A methionine on a helix of the target, a phosphoesterase from Oceanidesulfovibrio, marked the site examined here, along with neighbouring methionines, a histidine and a glutamate. Replacements were made in a 69-residue minibinder, each step starting from the best design so far, the current lead. All structures and binding effects were computed, and experiments would be needed to confirm them.

Target sequence: MLLAVLSDTHLDHPDARFSAIYDRYLAPADILLHCGDIVSPSMLHHLMMHPDLKAVGGNMDYWGVREMLTDTVSFEAEGFVVGAVHGWGSGHGLAEKVAAAFGQEYDLVCFGHTHVYQHSEIDGIHVVNPGSVTQPRKGPPSIAYVYLEKDEPIRVEVIPLDSM

Starting binder sequence: QSSNMSSEELRKLFLIFYKRLIKLNPNVSVKDALDFMRSLGETIGVSEKDLPKWLKEVLRKYKEFKASQ

Backbone model:
């Protein structure tokens, strides 16, 4: 099972670059997880074309978009417990704060907010920030692939994207 | 884009769209879904009078539904 994770798209509409990213990397995934800051109604509409979209609200999401989303999501896939939240505050030590907020009953927790790709293992929890598709603060724009297979270790892969 | 959708086709489109919204957040009301669809029209640079015919009809049906409550 392939989980595609993205965050912090910050687009007023799905431009040609995002449409190409969607077709190549997001549409083929079994589950699509967006960790917030989408931000526009047309962007959410585009993501909703995916048959299994999960999404949380971010601090920059347009109010109409925010109303369609929850603060957190939680789901099971291949026997793994997965959570997501956008994140908060300055971003300093945020991976640790997110891990603590969800707890050790989670196998994987995804977040955004910082615009920085990160994969850490904290107290047995995989904590993943896919970075930003459009506005990375460090390194190239990115998404994350997470491979979930029953009775197998979680595998995480960064997918670097072409610059804006 | 201008649309020649029938009222039946429009209702089906709204129901499909609404069903997808409640998967994201089960507490989304019909009113919230209609407001989101209006915002979608505004986001693509269309004034309310220039909204697709199907979206105007969905908003009209929402008002009728609300009035029947």
């Amino acid at each position: 099972m392939l989980l595609a994770v993205l965050s912090d798209t910050h687009l007023d509409h799905p431009d040609a670059r995002f449409s190409a990213i969607y077709d190549r990397y997001l549409a083929p995934a079994d589950i699509l997880l967006h960790c917030g800051d989408i931000v526009s109604p047309s962007m959410l509409h585009h993501l909703m074309m995916h048959p299994d979209l999960k999404a949380v609200g971010g601090n920059m999401d347009y109010w109409g978009v925010r109303e369609m989303l929850t603060d957190t999501v939680s789901f099971e896939a291949e026997g793994f417990v997965v959570g997501a939240v956008h994140g908060w505050g300055s971003g300093h030590g945020l991976a640790e704060k997110v891990a603590a907020a969800f707890g050790q009953e989670y196998d994987l927790v995804c977040f955004g907010h910082t615009h920085v790709y990160q994969h850490s293992e904290i107290d047995g929890i995989h904590v993943v920030n896919p970075g930003s598709v459009t506005q990375p603060r460090k390194g190239p724009p990115s998404i994350a692939y997470v491979y979930l297979e029953k009775d197998e270790p979680i595998r995480v892969e960064v997918i670097p994207l072409d610059s804006m | 884009q201008s649309s020649n959708m029938s009222s039946e086709e429009l209702r089906k489109l709204f129901l499909i769209f609404y069903k997808r919204l409640i998967k994201l957040n089960p507490n989304v009301s019909v009113k919230d879904a209609l407001d989101f669809m209006r915002s979608l029209g505004e986001t693509i640079g269309v004034s309310e009078k220039d909204l697709p015919k199907w979206l105007k009809e969905v908003l009209r049906k929402y008002k009728e539904f609300k009035a029947s409550q």

## Step 1: position 32

D32->S, in the binder's second helix, gave a far better predicted binder. The starting design could not be placed reliably on the target, whereas the variant docked with S32 lying against target E67 and hydrogen bonding to it. Aspartate had probably repelled this glutamate, while the small, neutral serine could donate a hydrogen bond. The variant became the current lead.

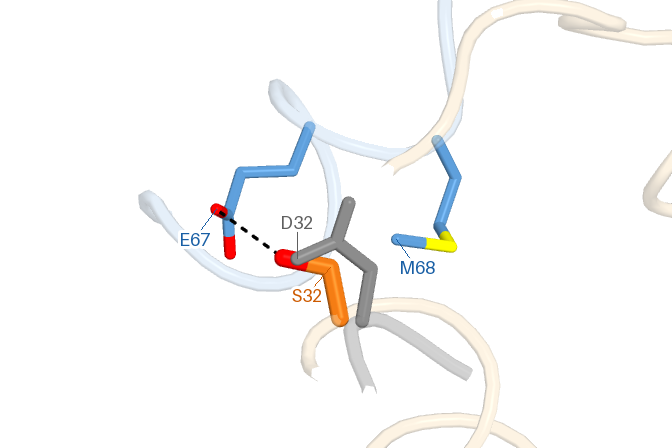
D32->S beside target E67 and M68, with the old side chain in gray, the new one in orange and target residues in blue. Here and below, any dashes link polar atoms that lie close in one sampled model; only those that persist from model to model count as bonds in the text.

## Step 2: positions 36 and 40

Predicted affinity fell sharply with F36->L/L40->D, both in the second helix. Binder F36 had rested against target L44, H45, M48 and M68, and binder L40 against H45; the variant had no dependable binding mode. Shrinking the aromatic side chain or bringing a charge to this largely nonpolar patch could each have been responsible. Neither replacement was kept.

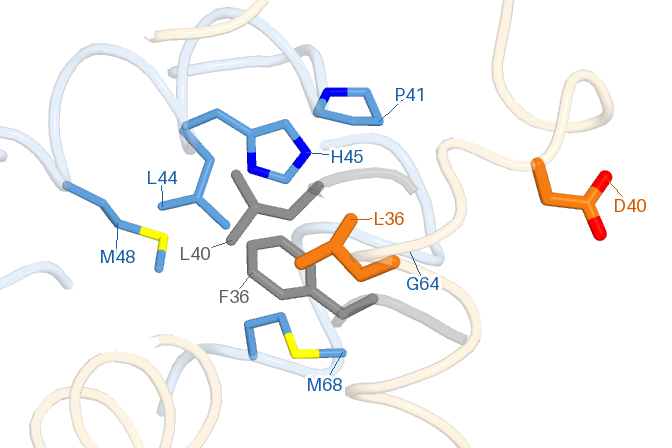
F36->L/L40->D with target L44, H45, M48 and M68.

## Step 3: positions 21 and 23

With L21->F/K23->I in the first helix, the design was much less likely to bind, by the model, and was discarded. Binder L21 had contacted target M68, and binder K23 had formed a salt bridge with target D52. No convincing complex remained, perhaps because phenylalanine crowded the methionine, because isoleucine could not pair with the aspartate, or both.

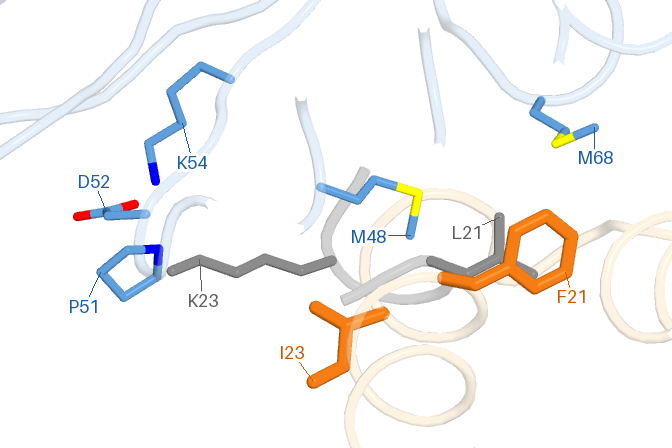
L21->F/K23->I near target M48, D52 and M68.

## Step 4: positions 32 and 36

The second-helix pair S32->A/F36->L made a far poorer predicted binder, leaving the current lead in place. Alanine lacked the hydroxyl that had bonded to target E67, and leucine offered less surface than the ring that had spanned target L44, H45, M48 and M68. The binder's placement became uncertain, and the two effects could not be separated.

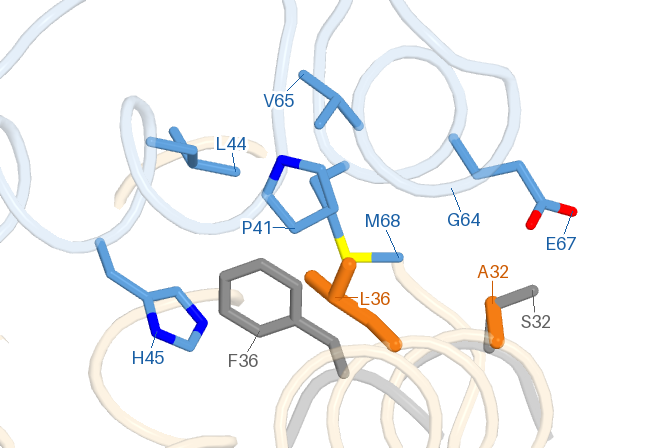
S32->A/F36->L with target L44, H45, E67 and M68.

## Step 5: positions 17 and 20

F17->Y/R20->F, in the first helix, caused a large fall in predicted affinity and was dropped. Binder Y17 retained the contacts with target H45 and M48 and added a hydrogen bond to H45. However, binder R20 had bonded to the backbone of target M48 and M49 and touched P51, whereas F20 only grazed M48.

Elsewhere, binder F36 lost target H45 and M48, binder L24 lost target K54, and binder L40 gained target P41 and S42. Removing arginine's hydrogen-bond donors was a plausible cause, although a cost from tyrosine could not be excluded.

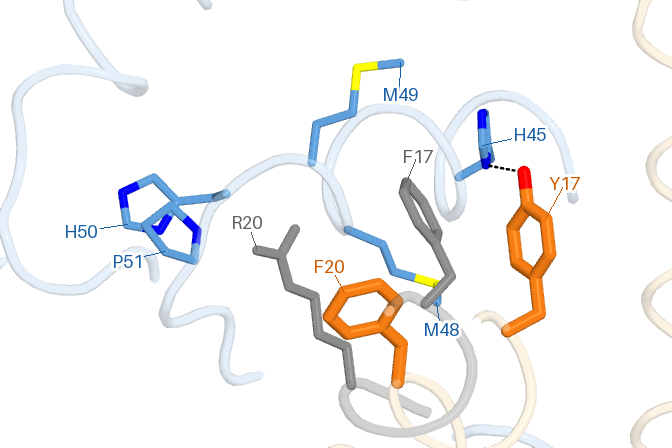
F17->Y/R20->F beside target H45, M48, M49 and P51.

## Step 6: positions 20 and 28

The model rated R20->L/V28->N much less likely to bind, and it was not retained. In the first helix, leucine could not reproduce arginine's bonds to the backbone of target M48 and M49. In the following loop, polar asparagine replaced a valine that had touched target M68. Either change might explain why the variant found no well-defined position.

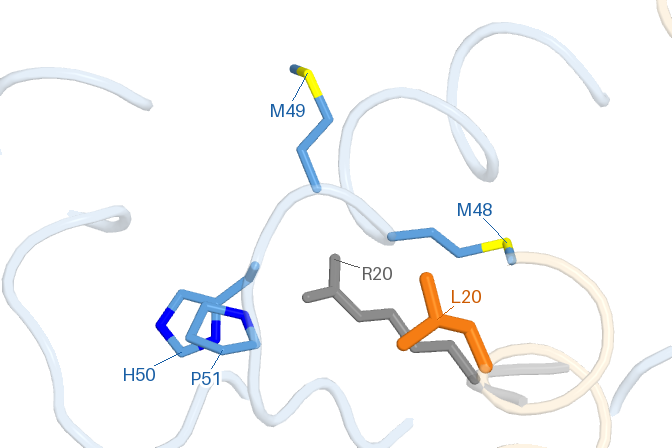
R20->L with target M48, M49, H50 and P51.

## Step 7: positions 24 and 32

L24->M/S32->G yielded a much poorer predicted binder and was set aside. In the first helix, M24 preserved leucine's contacts with target M48, L53 and L69 but lost K54. In the second, G32 gave up the hydrogen bond to target E67 and merely brushed E67 and M68. Both losses may have mattered, as may glycine's tendency to loosen helices.

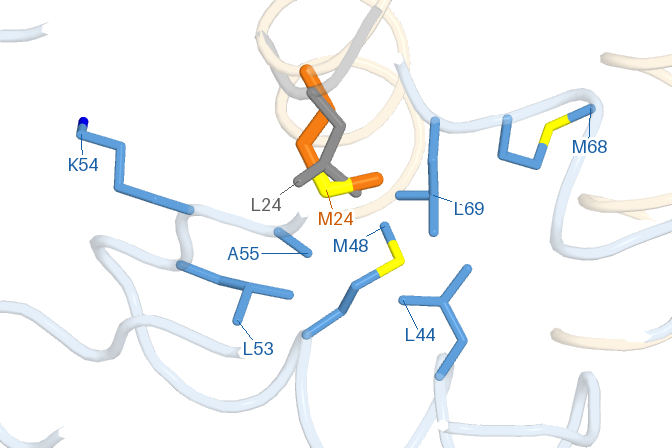
L24->M among target M48, L53, K54 and L69.

## Step 8: position 43

After T43->E in the second helix, predicted affinity fell steeply. Threonine had scarcely reached target H45; glutamate hydrogen bonded to target S40 and S42 and, like binder L40, gained contact with P41 and S42. Meanwhile, binder R20, L24 and F36 lost target P51, K54 and H45, respectively. The new bonds apparently drew the binder away from a more favorable arrangement, and T43 was retained.

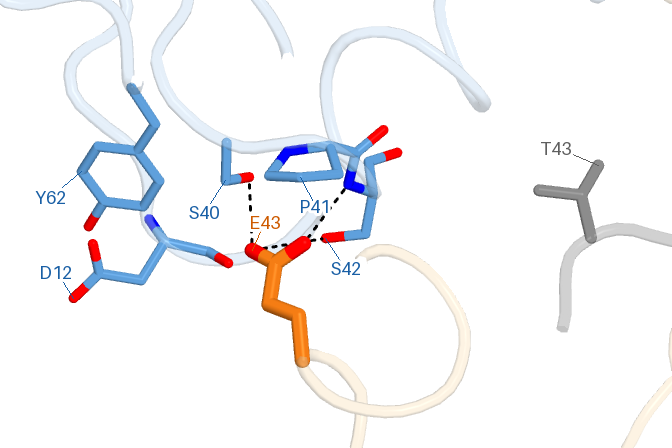
T43->E near target S40, P41 and S42, with the old binder superimposed on the new pose.

## Step 9: positions 21 and 43

The variant L21->I/T43->V was a poorer predicted binder and went no further. Like the residues they replaced, I21 in the first helix touched target M68 and V43 in the second lay just within reach of target H45. The contacts therefore did not explain the decline.

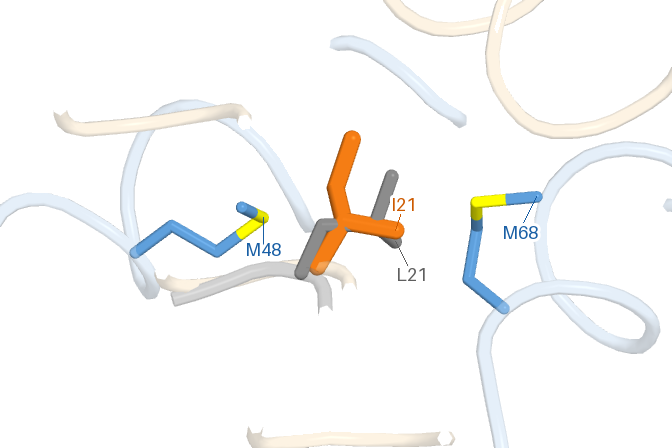
L21->I beside target M48 and M68.

## Step 10: position 2

S2->F, in the binder's N-terminal loop, made binding much less likely by the model and was not adopted. Neither side chain engaged the target consistently. Nevertheless, binder R20 lost its backbone bond to target M49 and its contact with P51, and binder L24 lost target K54. How the replacement produced these shifts was unclear.

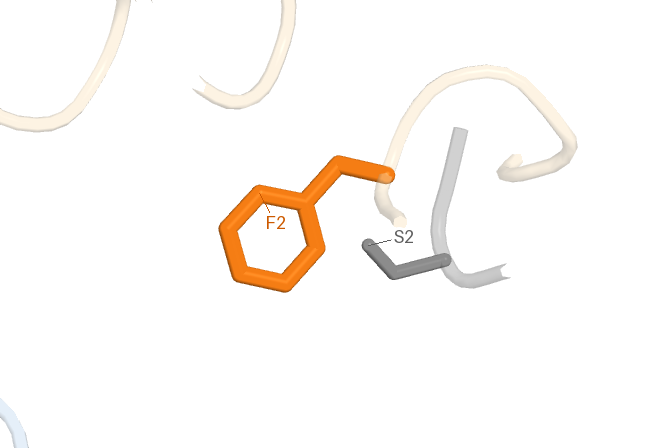
S2->F, with the old binder superimposed on the new pose and no target residue near enough to draw.

## Step 11: positions 36 and 40

F36->L/L40->M, in the second helix, sent predicted affinity far below that of the current lead and was rejected. The original pair had covered target L44, H45, M48 and M68; the variant could not be docked with confidence, even though position 40 stayed nonpolar. Every variant containing F36->L had now behaved this way, suggesting a need for the ring, although that replacement was never tested alone.

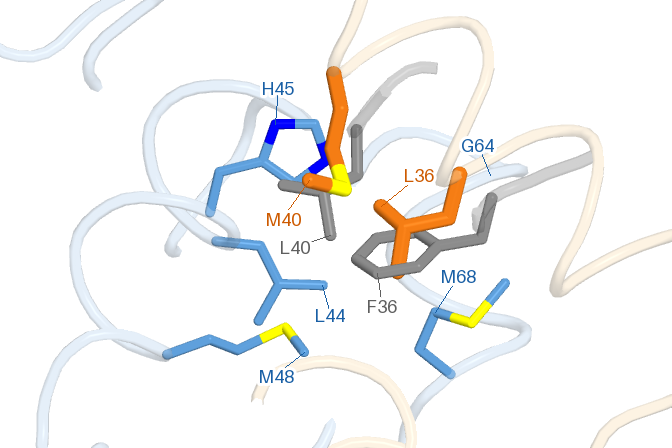
F36->L/L40->M with target L44, H45, M48 and M68.

## Step 12: positions 17 and 49

Predicted affinity rose with F17->M/K49->E, and both replacements entered the current lead. In the first helix, F17 had lain against target H45 and M48, whereas M17 met M48 and M49. Its flexible side chain may have fitted the adjacent methionines better. Binder position 49, in a loop, made no persistent target contact as lysine or glutamate, but the charge reversal could also have contributed.

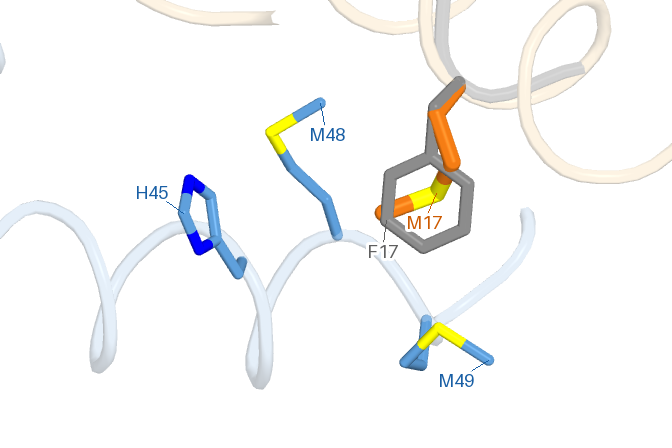
F17->M beside target H45, M48 and M49.

## Step 13: position 43

Applied to the updated lead, T43->E gave a far poorer predicted binder and was discarded. This second-helix position exchanged marginal contact with target H45 for contact with P41 and hydrogen bonds to S42. Binder L40 also gained target P41 and S42, binder M17 moved from target M49 to H45, and binder R20 lost target P51 and its backbone bond to M49. As in step 8, reaching one edge of the site seemed to cost contacts at the other.

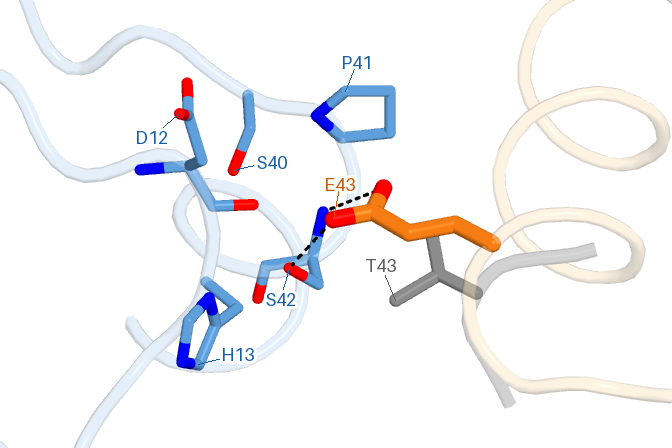
T43->E near target S40, P41 and S42, with the old binder overlaid on the new pose.

## Step 14: positions 30 and 56

V30->L/K56->A, in the second and third helices, was more likely to bind, by the model, and became the current lead. Neither position touched the target steadily before or after. Binder T43 gained a hydrogen bond to target H45 as binder S39 lost one, while binder L21 lost target M48 and binder F36 lost target P41. The benefit was presumably indirect, perhaps through helix stability or internal packing, and could not be assigned to either replacement.

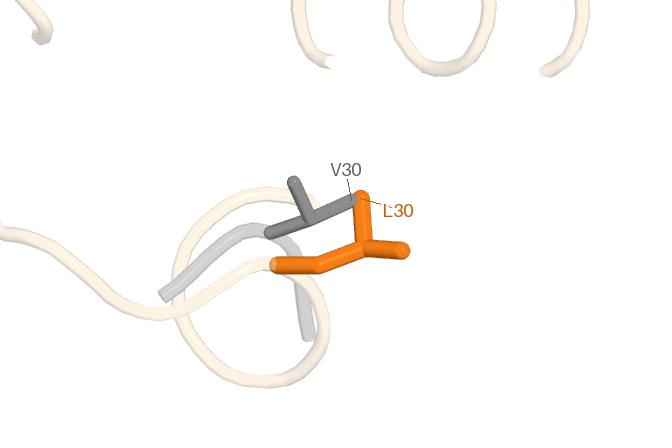
V30->L, with no target residue near enough to draw.

## Step 15: positions 25 and 33

With N25->I/A33->L, predicted affinity fell greatly, so the current lead stood. Binder loop residue N25 had hydrogen bonded to the backbone of target E67 and L69 while nestling against M68, L69 and T70. Binder A33, in the second helix, had only skimmed target M68. The variant lacked a reliable placement, possibly because isoleucine's side chain could not form those bonds or because leucine was too bulky.

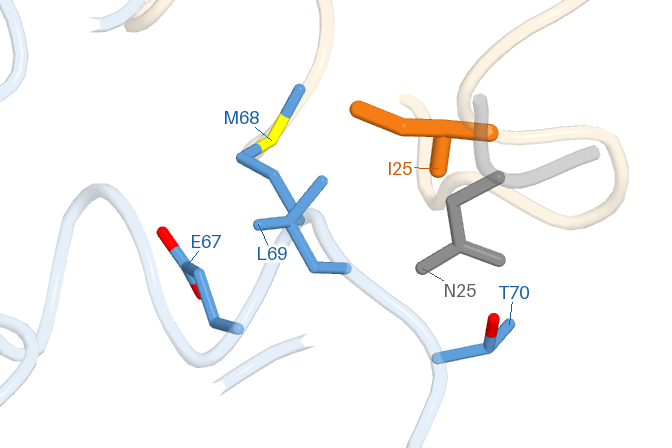
N25->I with target E67, M68, L69 and T70.

## Step 16: position 36

F36->Y, in the second helix, produced a poorer predicted binder. Tyrosine kept the contacts with target L44, M48 and M68 and added P41, but traded packing against H45 for a hydrogen bond to its backbone. That bond may not have repaid the cost of removing a hydroxyl from water. Phenylalanine was kept.

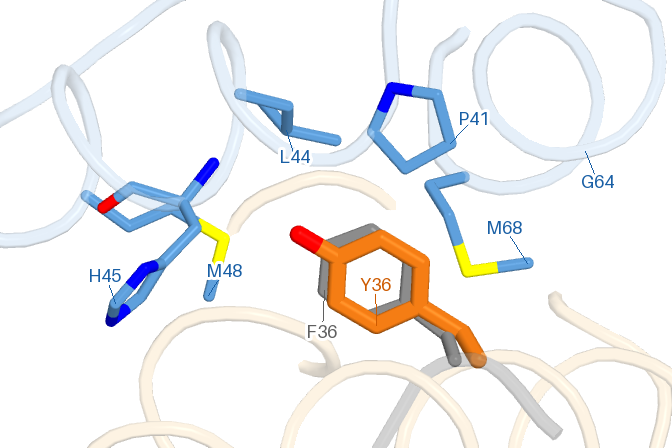
F36->Y among target P41, L44, H45, M48 and M68.

## Step 17: positions 2 and 52

S2->F/P52->D left predicted affinity essentially unchanged and was not carried forward. Unlike serine, F2 in the terminal loop reached target M49, while binder position 52, in the third helix, remained without lasting contact. Binder M17 gained target H45, and binder T43 lost its hydrogen bond to that residue. These changes may have cancelled out. The contrast with step 10 could have reflected either P52->D or the different lead.

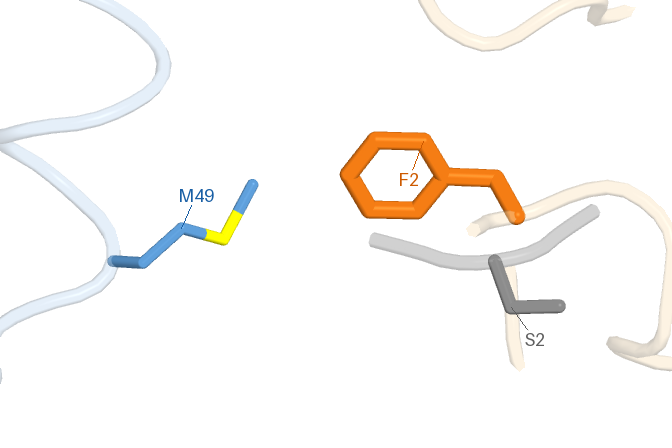
S2->F beside target M49.

## Step 18: position 21

By the model, L21->H in the first helix left the design far less likely to bind, and it was dropped. Leucine had rested against target M68; with histidine, no trustworthy complex emerged. A polar ring was probably ill suited to this methionine surface. Shape may also have mattered, since the variants carrying phenylalanine or isoleucine here, each with a second replacement, had fared worse too.

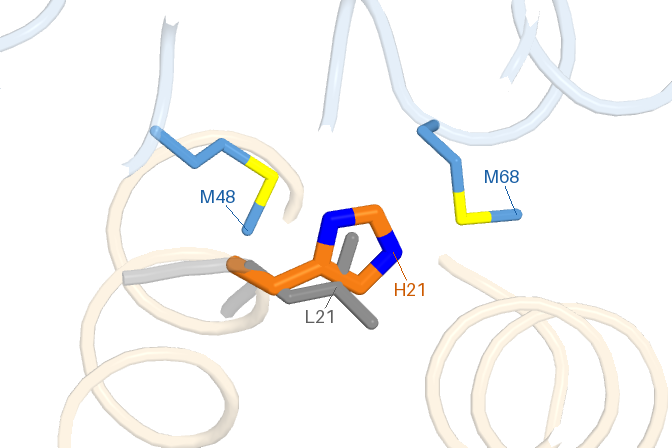
L21->H near target M48 and M68, with the variant superimposed on the earlier design's pose.

## The resulting design and the target's preferences

The best design came from step 14 and carried F17->M/V30->L/D32->S/K49->E/K56->A. It was a far better predicted binder than the starting design, with a confidently modelled interface.

Final binder sequence: QSSNMSSEELRKLFLIMYKRLIKLNPNVSLKSALDFMRSLGETIGVSEEDLPKWLAEVLRKYKEFKASQ

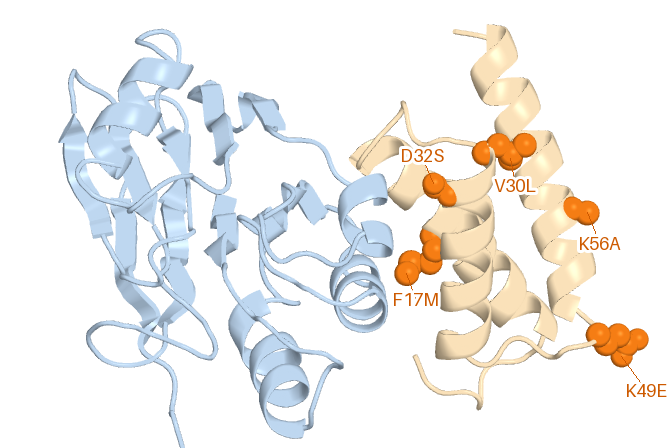
The final complex, with the target in pale blue, the binder in pale orange and side chains that differ from the start as orange spheres.

The predictions favored nonpolar cover for the target's methionines: binder L13 and M17 at target M49, binder M17 and L24 at target M48, and binder L21 and V28 at target M68. Binder F36 bridged target M48 and M68, and phenylalanine was the best of the residues tried there. Beside it, binder L40 and T43 engaged target H45.

Around this core, the predictions favored hydrogen bonds to the target backbone from binder R20 and N25, and a small, neutral hydrogen-bond donor at binder position 32, facing target E67. They disfavored aspartate at binder position 32, histidine at 21, variants with nonpolar residues at 20 or 25, and glutamate at 43, whose added hydrogen bonds came with the loss of established contacts.